Interviewer: How does a nanobody grip a surface that mixes greasy side chains with charged and polar loops? That is the problem posed by lipoprotein LprG from Asanoa hainanensis.

The target sequence: MQDSVKLVYAERAFTMEVRLRLDGDLVSRVTVDTDLDADAMQGTMESADGKTRMVRIGDEVFVASDPKKQNAWLRIDLDKLSATSPLRASLDVNAQWGILAGLVSIDEQAGVLYGGTVDLKKAVDAATSASEKAALQRVADFAQNPSAVPLSADLDLAGRLVRMSYTVQTTEGEVYTSLTVTAPAKLSIKAPNPRSVTEATAAHYRLL

The starting nanobody, numbered sequentially like the target: EVQLVESGGGLVQAGGSLRLSCVASGITFNRIAMAWYRQPPGNERDWVATIYLIIKEYADSVKGRFTVSRDNAKNTLYLQMNSLEPEDTATYYCWDILGDIWGQGTLVTVSS

Predicted structure:
């Protein structure tokens, strides 16, 4: 699996879509374009009736949740987020794959289709950043059976990871996470107009 | 422009319950990250609870007594407050964290 993730990064730009379902109901859909050479990301986070837009360039993060508001963007300095921040983790492309480090078994099922089992504690112990470790620990704490999480992975014919999904049983219900990777069109990621930007406050940094 | 409006505050005896509502007007209610804060008389705003996607977190002083939830069909965030104590007396505010929008607040008074 680690070599399959390396092939994703070889493209230097990619689109990831993450869907989160609770008991079958879509909770959120996050779609993010990443340009590794520009150190930049852009995307949307959708839930129910709401859509939040995001742009990251280096350590600057811009978030907008009201498209009609004239000064709609909140600027967040990534360096001011705590090391365990959930926002820092969600912007860390490497953290999206961290669960794969917990694989205890994986079997080829049909050519490029793989099925396996993850031990979340193993994934937590293997985490390479504080934000990744904290994000995985939250999943492990939430899980009713953290030692045996079912996972599926699909590769393309070159061996590149194109889809991953896993299911966690929790006291709140069954949480299904799916991730897909596609090649984007040519990207030109730009910061919002500075006149449309408001600075994040101490309250934001305490909770994000 | 999005506005958040809290309601459901009032006077309640110690040991009682209240349910606060926070309704977003104008546009869609974002499920991603919402919070409740409270400001006791003469004090700063204190964090009460956060709902981030499906994850709920609570201040230690309210754990087991308060529950945050939302109803996306009604575009409403709720705070169920049980076993109320006089120390819970405050103006309660909802906050759309990423949108950076605060409500106007609703007063809760808990009498002994």
């Amino acid at each position: 699996m680690q070599d399959s993730v390396k092939l994703v990064y070889a493209e230097r730009a990619f689109t990831m879509e993450v869907r989160l379902r609770l008991d079958g109901d879509l909770v959120s859909r996050v779609t993010v374009d990443t340009d590794l050479d520009a150190d930049a990301m852009q995307g949307t986070m959708e839930s129910a009736d709401g859509k939040t837009r995001m742009v990251r360039i280096g350590d600057e993060v811009f978030v907008a949740s009201d498209p009609k508001k004239q000064n709609a963007w909140l600027r967040i300095d990534l360096d001011k987020l705590s090391a365990t921040s959930p926002l820092r983790a969600s912007l860390d492309v490497n953290a999206q794959w961290g669960i794969l480090a917990g694989l205890v078994s994986i079997d080829e099922q049909a050519g490029v289709l793989y099925g396996g089992t993850v031990d979340l504690k193993k994934a937590v112990d293997a985490a390479t950043s504080a934000s990744e470790k904290a994000a995985l620990q939250r999943v492990a704490d939430f899980a009713q059976n953290p030692s045996a999480v079912p996972l599926s992975a699909d590769l393309d014919l070159a061996g590149r990871l194109v889809r991953m999904s896993y299911t966690v049983q929790t006291t709140e219900g069954e949480v299904y996470t799916s991730l897909t990777v596609t090649a984007p069109a040519k990207l030109s990621i730009k910061a919002p107009n500075p006149r449309s930007v408001t600075e994040a406050t101490a309250a934001h940094y305490r909770l994000l | 422009e999005v506005q958040l409006v809290e309601s459901g505050g009032g006077l309640v005896q110690a040991g009682g319950s209240l349910r606060l509502s926070c309704v977003a007007s104008g546009i869609t209610f974002n499920r991603i990250a919402m919070a409740w804060y409270r400001q006791p008389p003469g004090n700063e705003r204190d964090w009460v609870a956060t709902i981030y996607l499906i994850i709920k977190e609570y201040a230690d002083s309210v754990k087991g007594r308060f529950t945050v939830s939302r109803d996306n069909a009604k575009n409403t965030l709720y705070l169920q407050m049980n076993s109320l104590e006089p120390e819970d007396t405050a103006t309660y505010y909802c906050w759309d964290i990423l949108g950076d929008i605060w409500g106007q607040g609703t007063l809760v008074t808990v009498s002994s």

Designer: The site offers leucines, valines and a phenylalanine alongside hydrogen-bonding groups that are costly to bury without partners. Every structure and binding effect here comes from computation, not experiment.

Interviewer: Should the binder substitution D96V be considered a predicted gain?

Designer: No, it is predicted to lose heavily, with no reliable docked arrangement. D96 in CDR3 only grazes target S65, so direct contacts don't explain this. The aspartate may support the loop's shape.

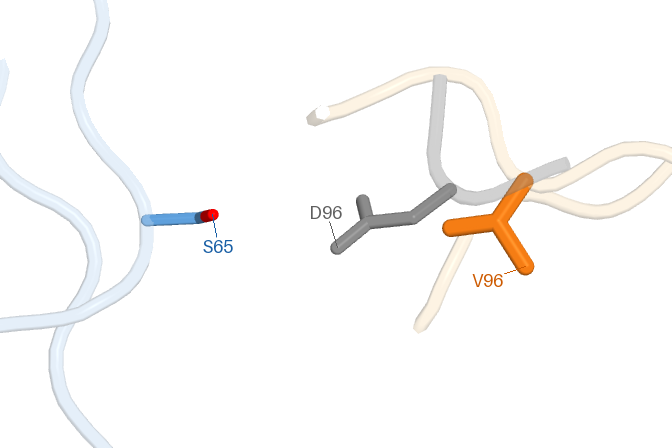
D96V near target S65, with the old side chain gray, the new one orange and target residues blue. Dashes in these pictures mark polar contacts in a single prediction; the text goes by what most predictions agree on, which may be fewer bonds.

Interviewer: Is modelled binding worse or better with T28K?

Designer: Neither. In CDR1, threonine packs against target D49 and hydrogen-bonds to its backbone. Lysine keeps only the packing, so that bond seems dispensable. The starting design stays.

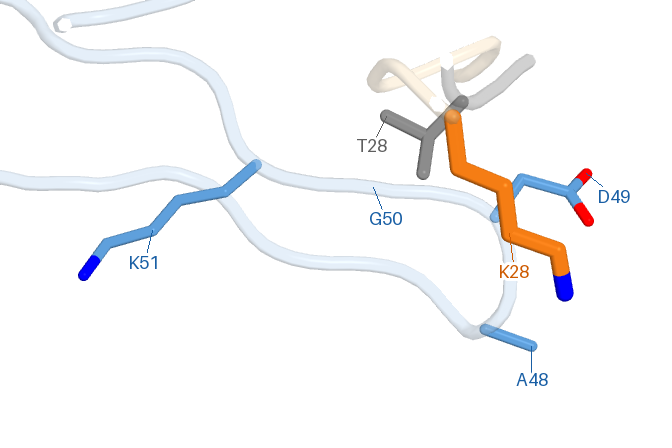
T28K beside target A48, D49, G50 and K51.

Interviewer: Is T28K+Y52F predicted to bind more strongly?

Designer: No, it appears comparable and isn't kept. K28 now only brushes target D49, and CDR2 position 52 gives up its packing on target P86. Neither contact looks essential in this design.

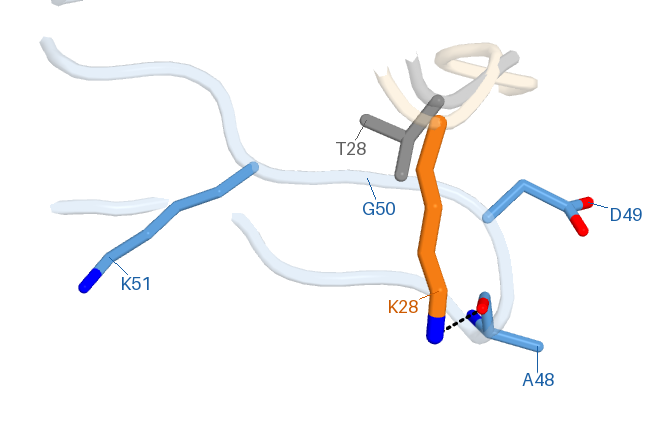
T28K, from the paired candidate, near target D49 and K51.

Interviewer: Claim: N30S and the running best bind about equally in the prediction. True or false?

Designer: False; the variant is predicted to bind better and becomes the running best. Asparagine hardly reaches target S47, whereas serine hydrogen-bonds to target T52. Binder F29 also gains a backbone bond with target G50, and binder Y52 a bond to target S90. The smaller side chain may let CDR1 settle closer.

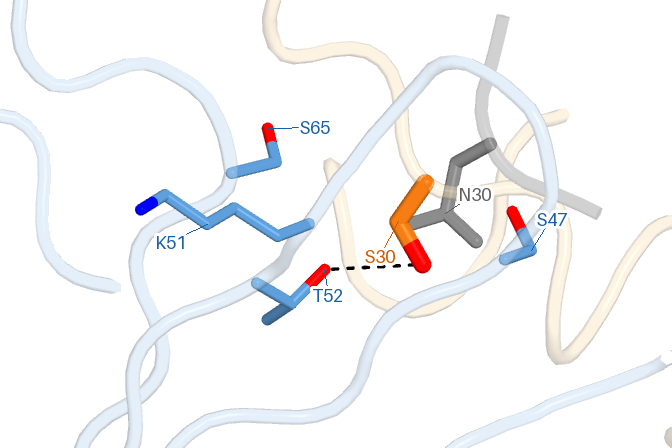
N30S among target S47, K51, T52 and S65.

Interviewer: With S30 in place, does W95H count as a computed gain?

Designer: No, it is a large predicted loss, leaving no trustworthy complex. The CDR3 tryptophan lies against the target helix bearing A203, H204 and L207. Histidine is smaller and more polar, and probably cannot cover that surface.

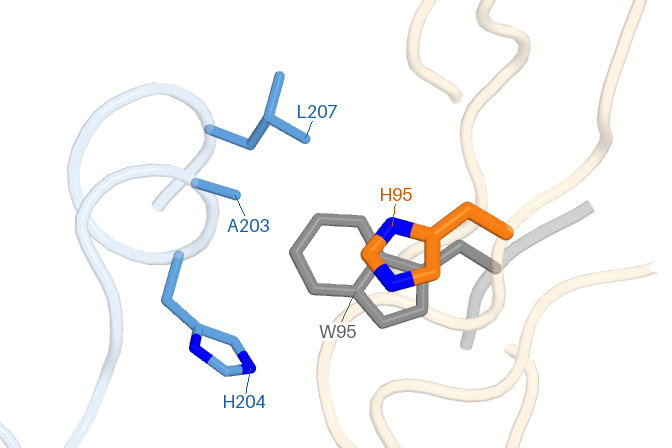
W95H against target A203, H204 and L207.

Interviewer: Is expected binding worse or better with G99H?

Designer: Much worse, and the docking becomes uncertain. In the running best, this CDR3 glycine just grazes target S65. A bulky ring may crowd the interface or distort the loop.

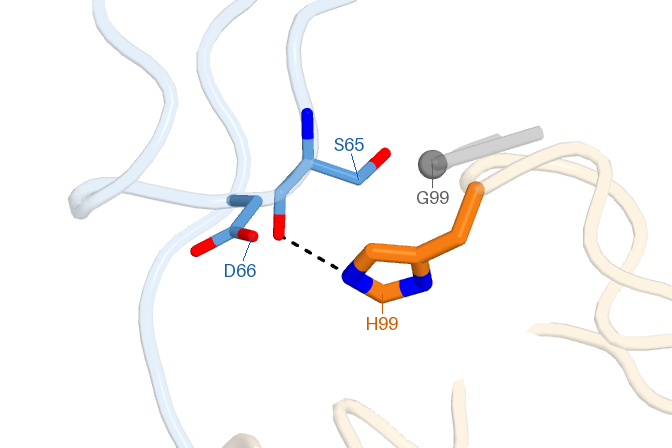
G99H near target S65 and D66.

Interviewer: Is G26Y+I97Y predicted to bind more strongly?

Designer: No, far more weakly, without a convincing pose. G26 in CDR1 only skims target D49, while I97 in CDR3 nestles against target L207 and L208 and bonds through its backbone to target H204. Either tyrosine could be responsible.

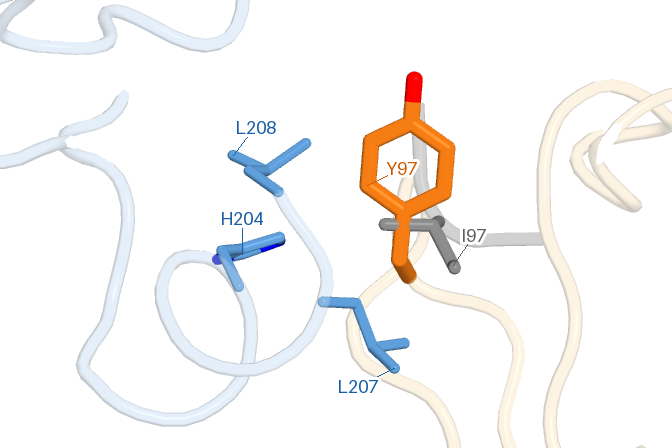
I97Y beside target H204, L207 and L208.

Interviewer: Claim: K56S and the running best have about equal predicted binding. True or false?

Designer: True, so lysine stays. Serine gives up the CDR2 salt bridge to target E172, and binder N72 leaves target A48, while binder F29 gains packing on target S65, D66 and P67. The bridge may be worth little, or the new packing may compensate.

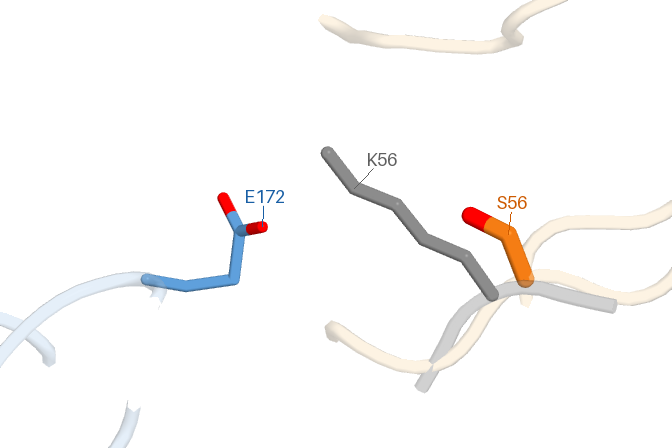
K56S near target E172.

Interviewer: Should I54Q+E57R be considered a gain in modelled binding?

Designer: No, it loses heavily, and no dependable pose emerges. In CDR2, I54 fills a hydrophobic patch of target L20, V27, F142 and V175, whereas E57 has no lasting contact. A polar amide in that patch is the likelier culprit, though the pair cannot prove it.

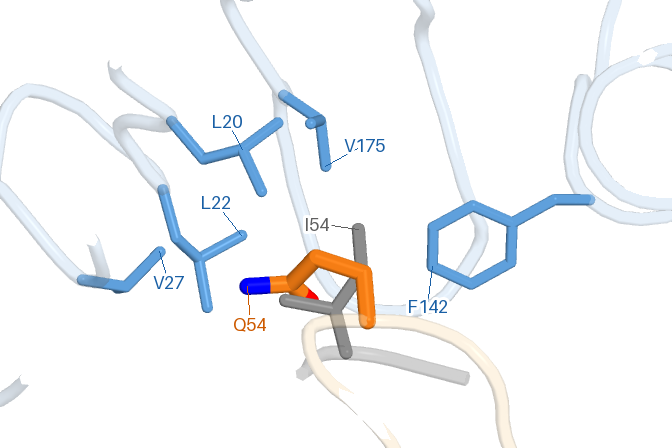
I54Q among target L20, L22, V27, F142 and V175.

Interviewer: Is predicted binding worse or better with K56R?

Designer: Worse. Arginine keeps the salt bridge to target E172, and binder R31 gains packing on target D49, but binder Y52 loses its bond to target S90. Since serine is tolerated here, arginine's bulk may matter more than charge, perhaps by nudging CDR2.

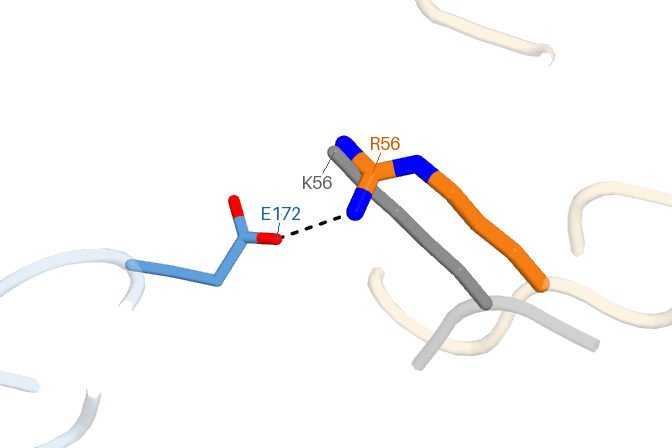
K56R opposite target E172.

Interviewer: Is I27N+S30I predicted to bind more strongly?

Designer: No, more weakly. CDR1 position 27 is marginal with either residue. I30 packs against target M45, K51 and T52 but cannot make serine's hydrogen bond. Binder Y52 also loses its bond to target S90, and binder I54 leaves target V27. That fits a preference for serine at 30, although I27N may contribute.

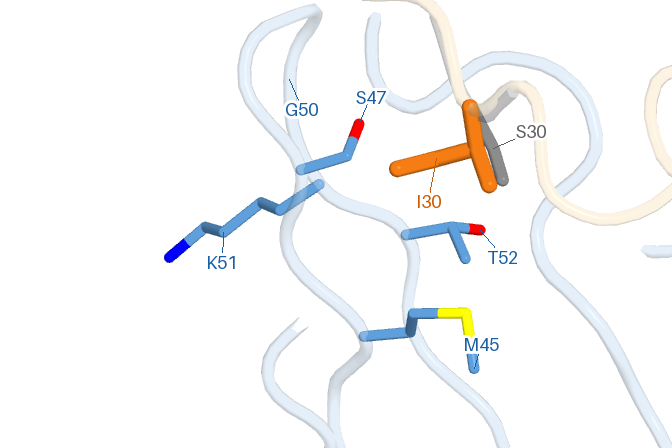
S30I among target M45, S47, K51 and T52.

Interviewer: Claim: A35Q+I97L matches the running best in computed binding. True or false?

Designer: False; it is far worse, with no reliable placement. A35 in CDR1 lightly touches target L207, which I97 also packs against. Glutamine adds bulk there and leucine shifts the branching, and either could spoil the fit.

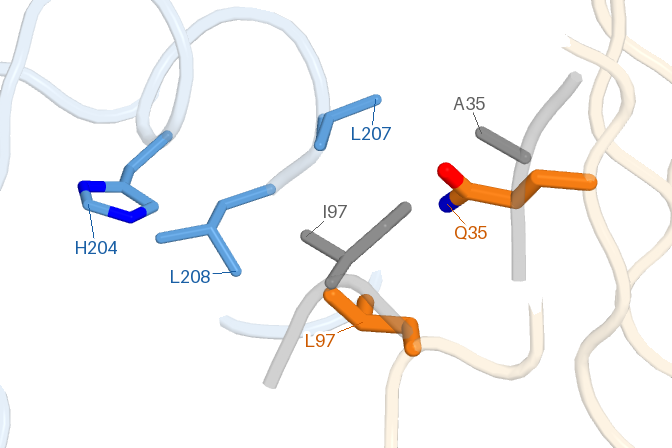
I97L and A35Q near target H204, L207 and L208.

Interviewer: Should I97F alone be considered a predicted gain?

Designer: No, it is a large predicted loss, again without a credible pose. Phenylalanine is hydrophobic too, so the space beside target L207 and L208 probably selects for isoleucine's shape. The candidates carrying tyrosine and leucine are consistent with that.

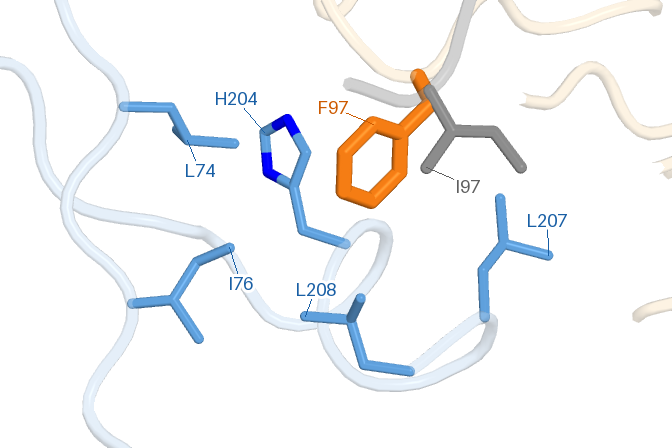
I97F among target L74, I76, H204, L207 and L208.

Interviewer: Is modelled binding worse or better with I55E?

Designer: Worse. This CDR2 isoleucine rests on target R138 and F142, while glutamate merely brushes R138 and V139, forming no salt bridge. Binder Y52 and L53 find new contacts, but the bonds to target G50 and S90 disappear. Nonpolar packing seems more useful here than an opposite charge.

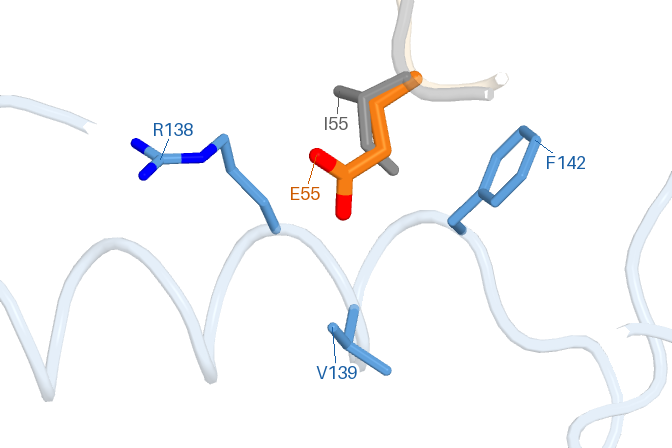
I55E near target R138, V139 and F142.

Interviewer: Is I32E predicted to bind more strongly?

Designer: No, it appears weaker. Both side chains at this CDR1 position touch target M45, but a carboxylate is probably a poor partner for methionine. Binder F29 loses its bond with target G50, and binder Y52 lets go of target P86 and S90.

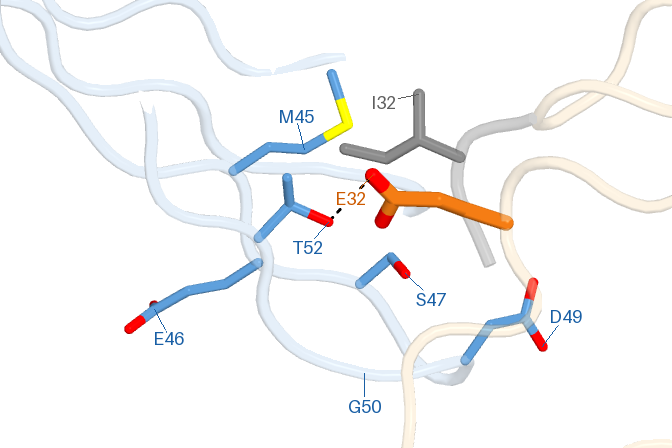
I32E beside target M45, E46 and S47.

Interviewer: Claim: L53W and the running best are expected to bind about equally. True or false?

Designer: False; the variant is expected to bind worse. Tryptophan still packs on target L20, and binder R31 gains contact with target D49, but neighbouring binder I54 loses target V27. The large ring may hold CDR2 off its hydrophobic patch.

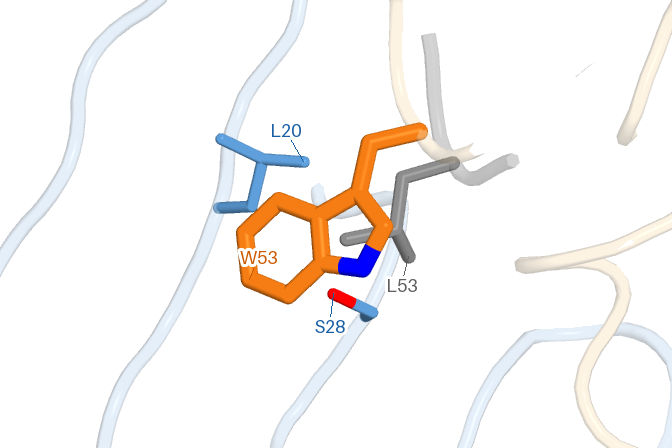
L53W near target L20 and S28.

Interviewer: Should F29S+G99A be considered a predicted gain?

Designer: Yes, a large one, and it becomes the running best. Position 29 trades its backbone bond with target G50 for packing on target S65, while A99 only skims target S65 and K69. Binder S30 gains packing on target E46 and backbone bonds to target S47 and T52, although binder N72 leaves target A48 and binder D100 loses its bond to target H204. CDR1 seems to reseat, and alanine apparently fits where histidine does not, but neither substitution can be credited alone.

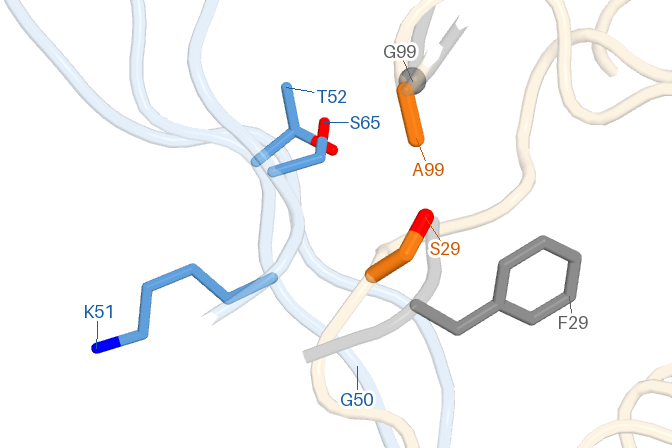
F29S and G99A near target G50, K51, T52 and S65.

Interviewer: Which design is best overall?

Designer: The one carrying F29S+N30S+G99A, with a confidently modelled interface and far better predicted binding than the start.

Its sequence: EVQLVESGGGLVQAGGSLRLSCVASGITSSRIAMAWYRQPPGNERDWVATIYLIIKEYADSVKGRFTVSRDNAKNTLYLQMNSLEPEDTATYYCWDILADIWGQGTLVTVSS

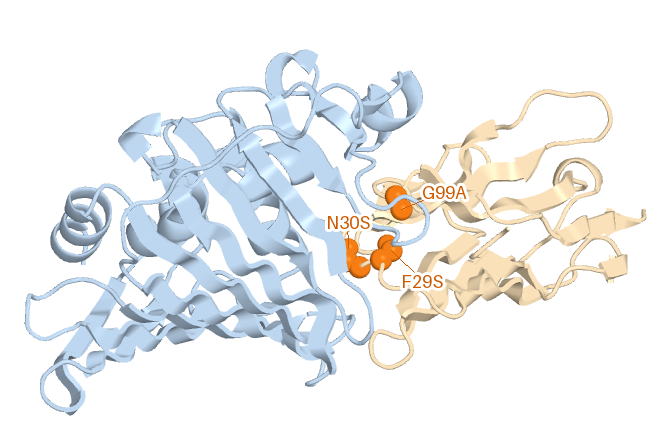
The final complex, with the target pale blue, the binder pale orange and side chains differing from the start as orange spheres.

Interviewer: What does this target want from a binder?

Designer: The predictions favor two hydrophobic anchors. Binder W95 and I97, joined by L98 and framework Y37 and W47, cover the target's end around H204, L207 and L208. Binder L53, I54 and I55 supply aliphatic packing around target L20, V27, R138, F142 and V175.

In CDR1, they favor a small hydroxyl at 30 for bonding to target T52, with nonpolar I32 against target M45. Serine at 29 and alanine at 99 are favored as a pair, and D96 is worth keeping despite its slight contact. Positions 28 and 56 allow some variation. The predictions disfavor aromatic rings at 53 and 97, a smaller polar ring at 95, bulk at 99, arginine at 56, and negative charge at 32 or 55.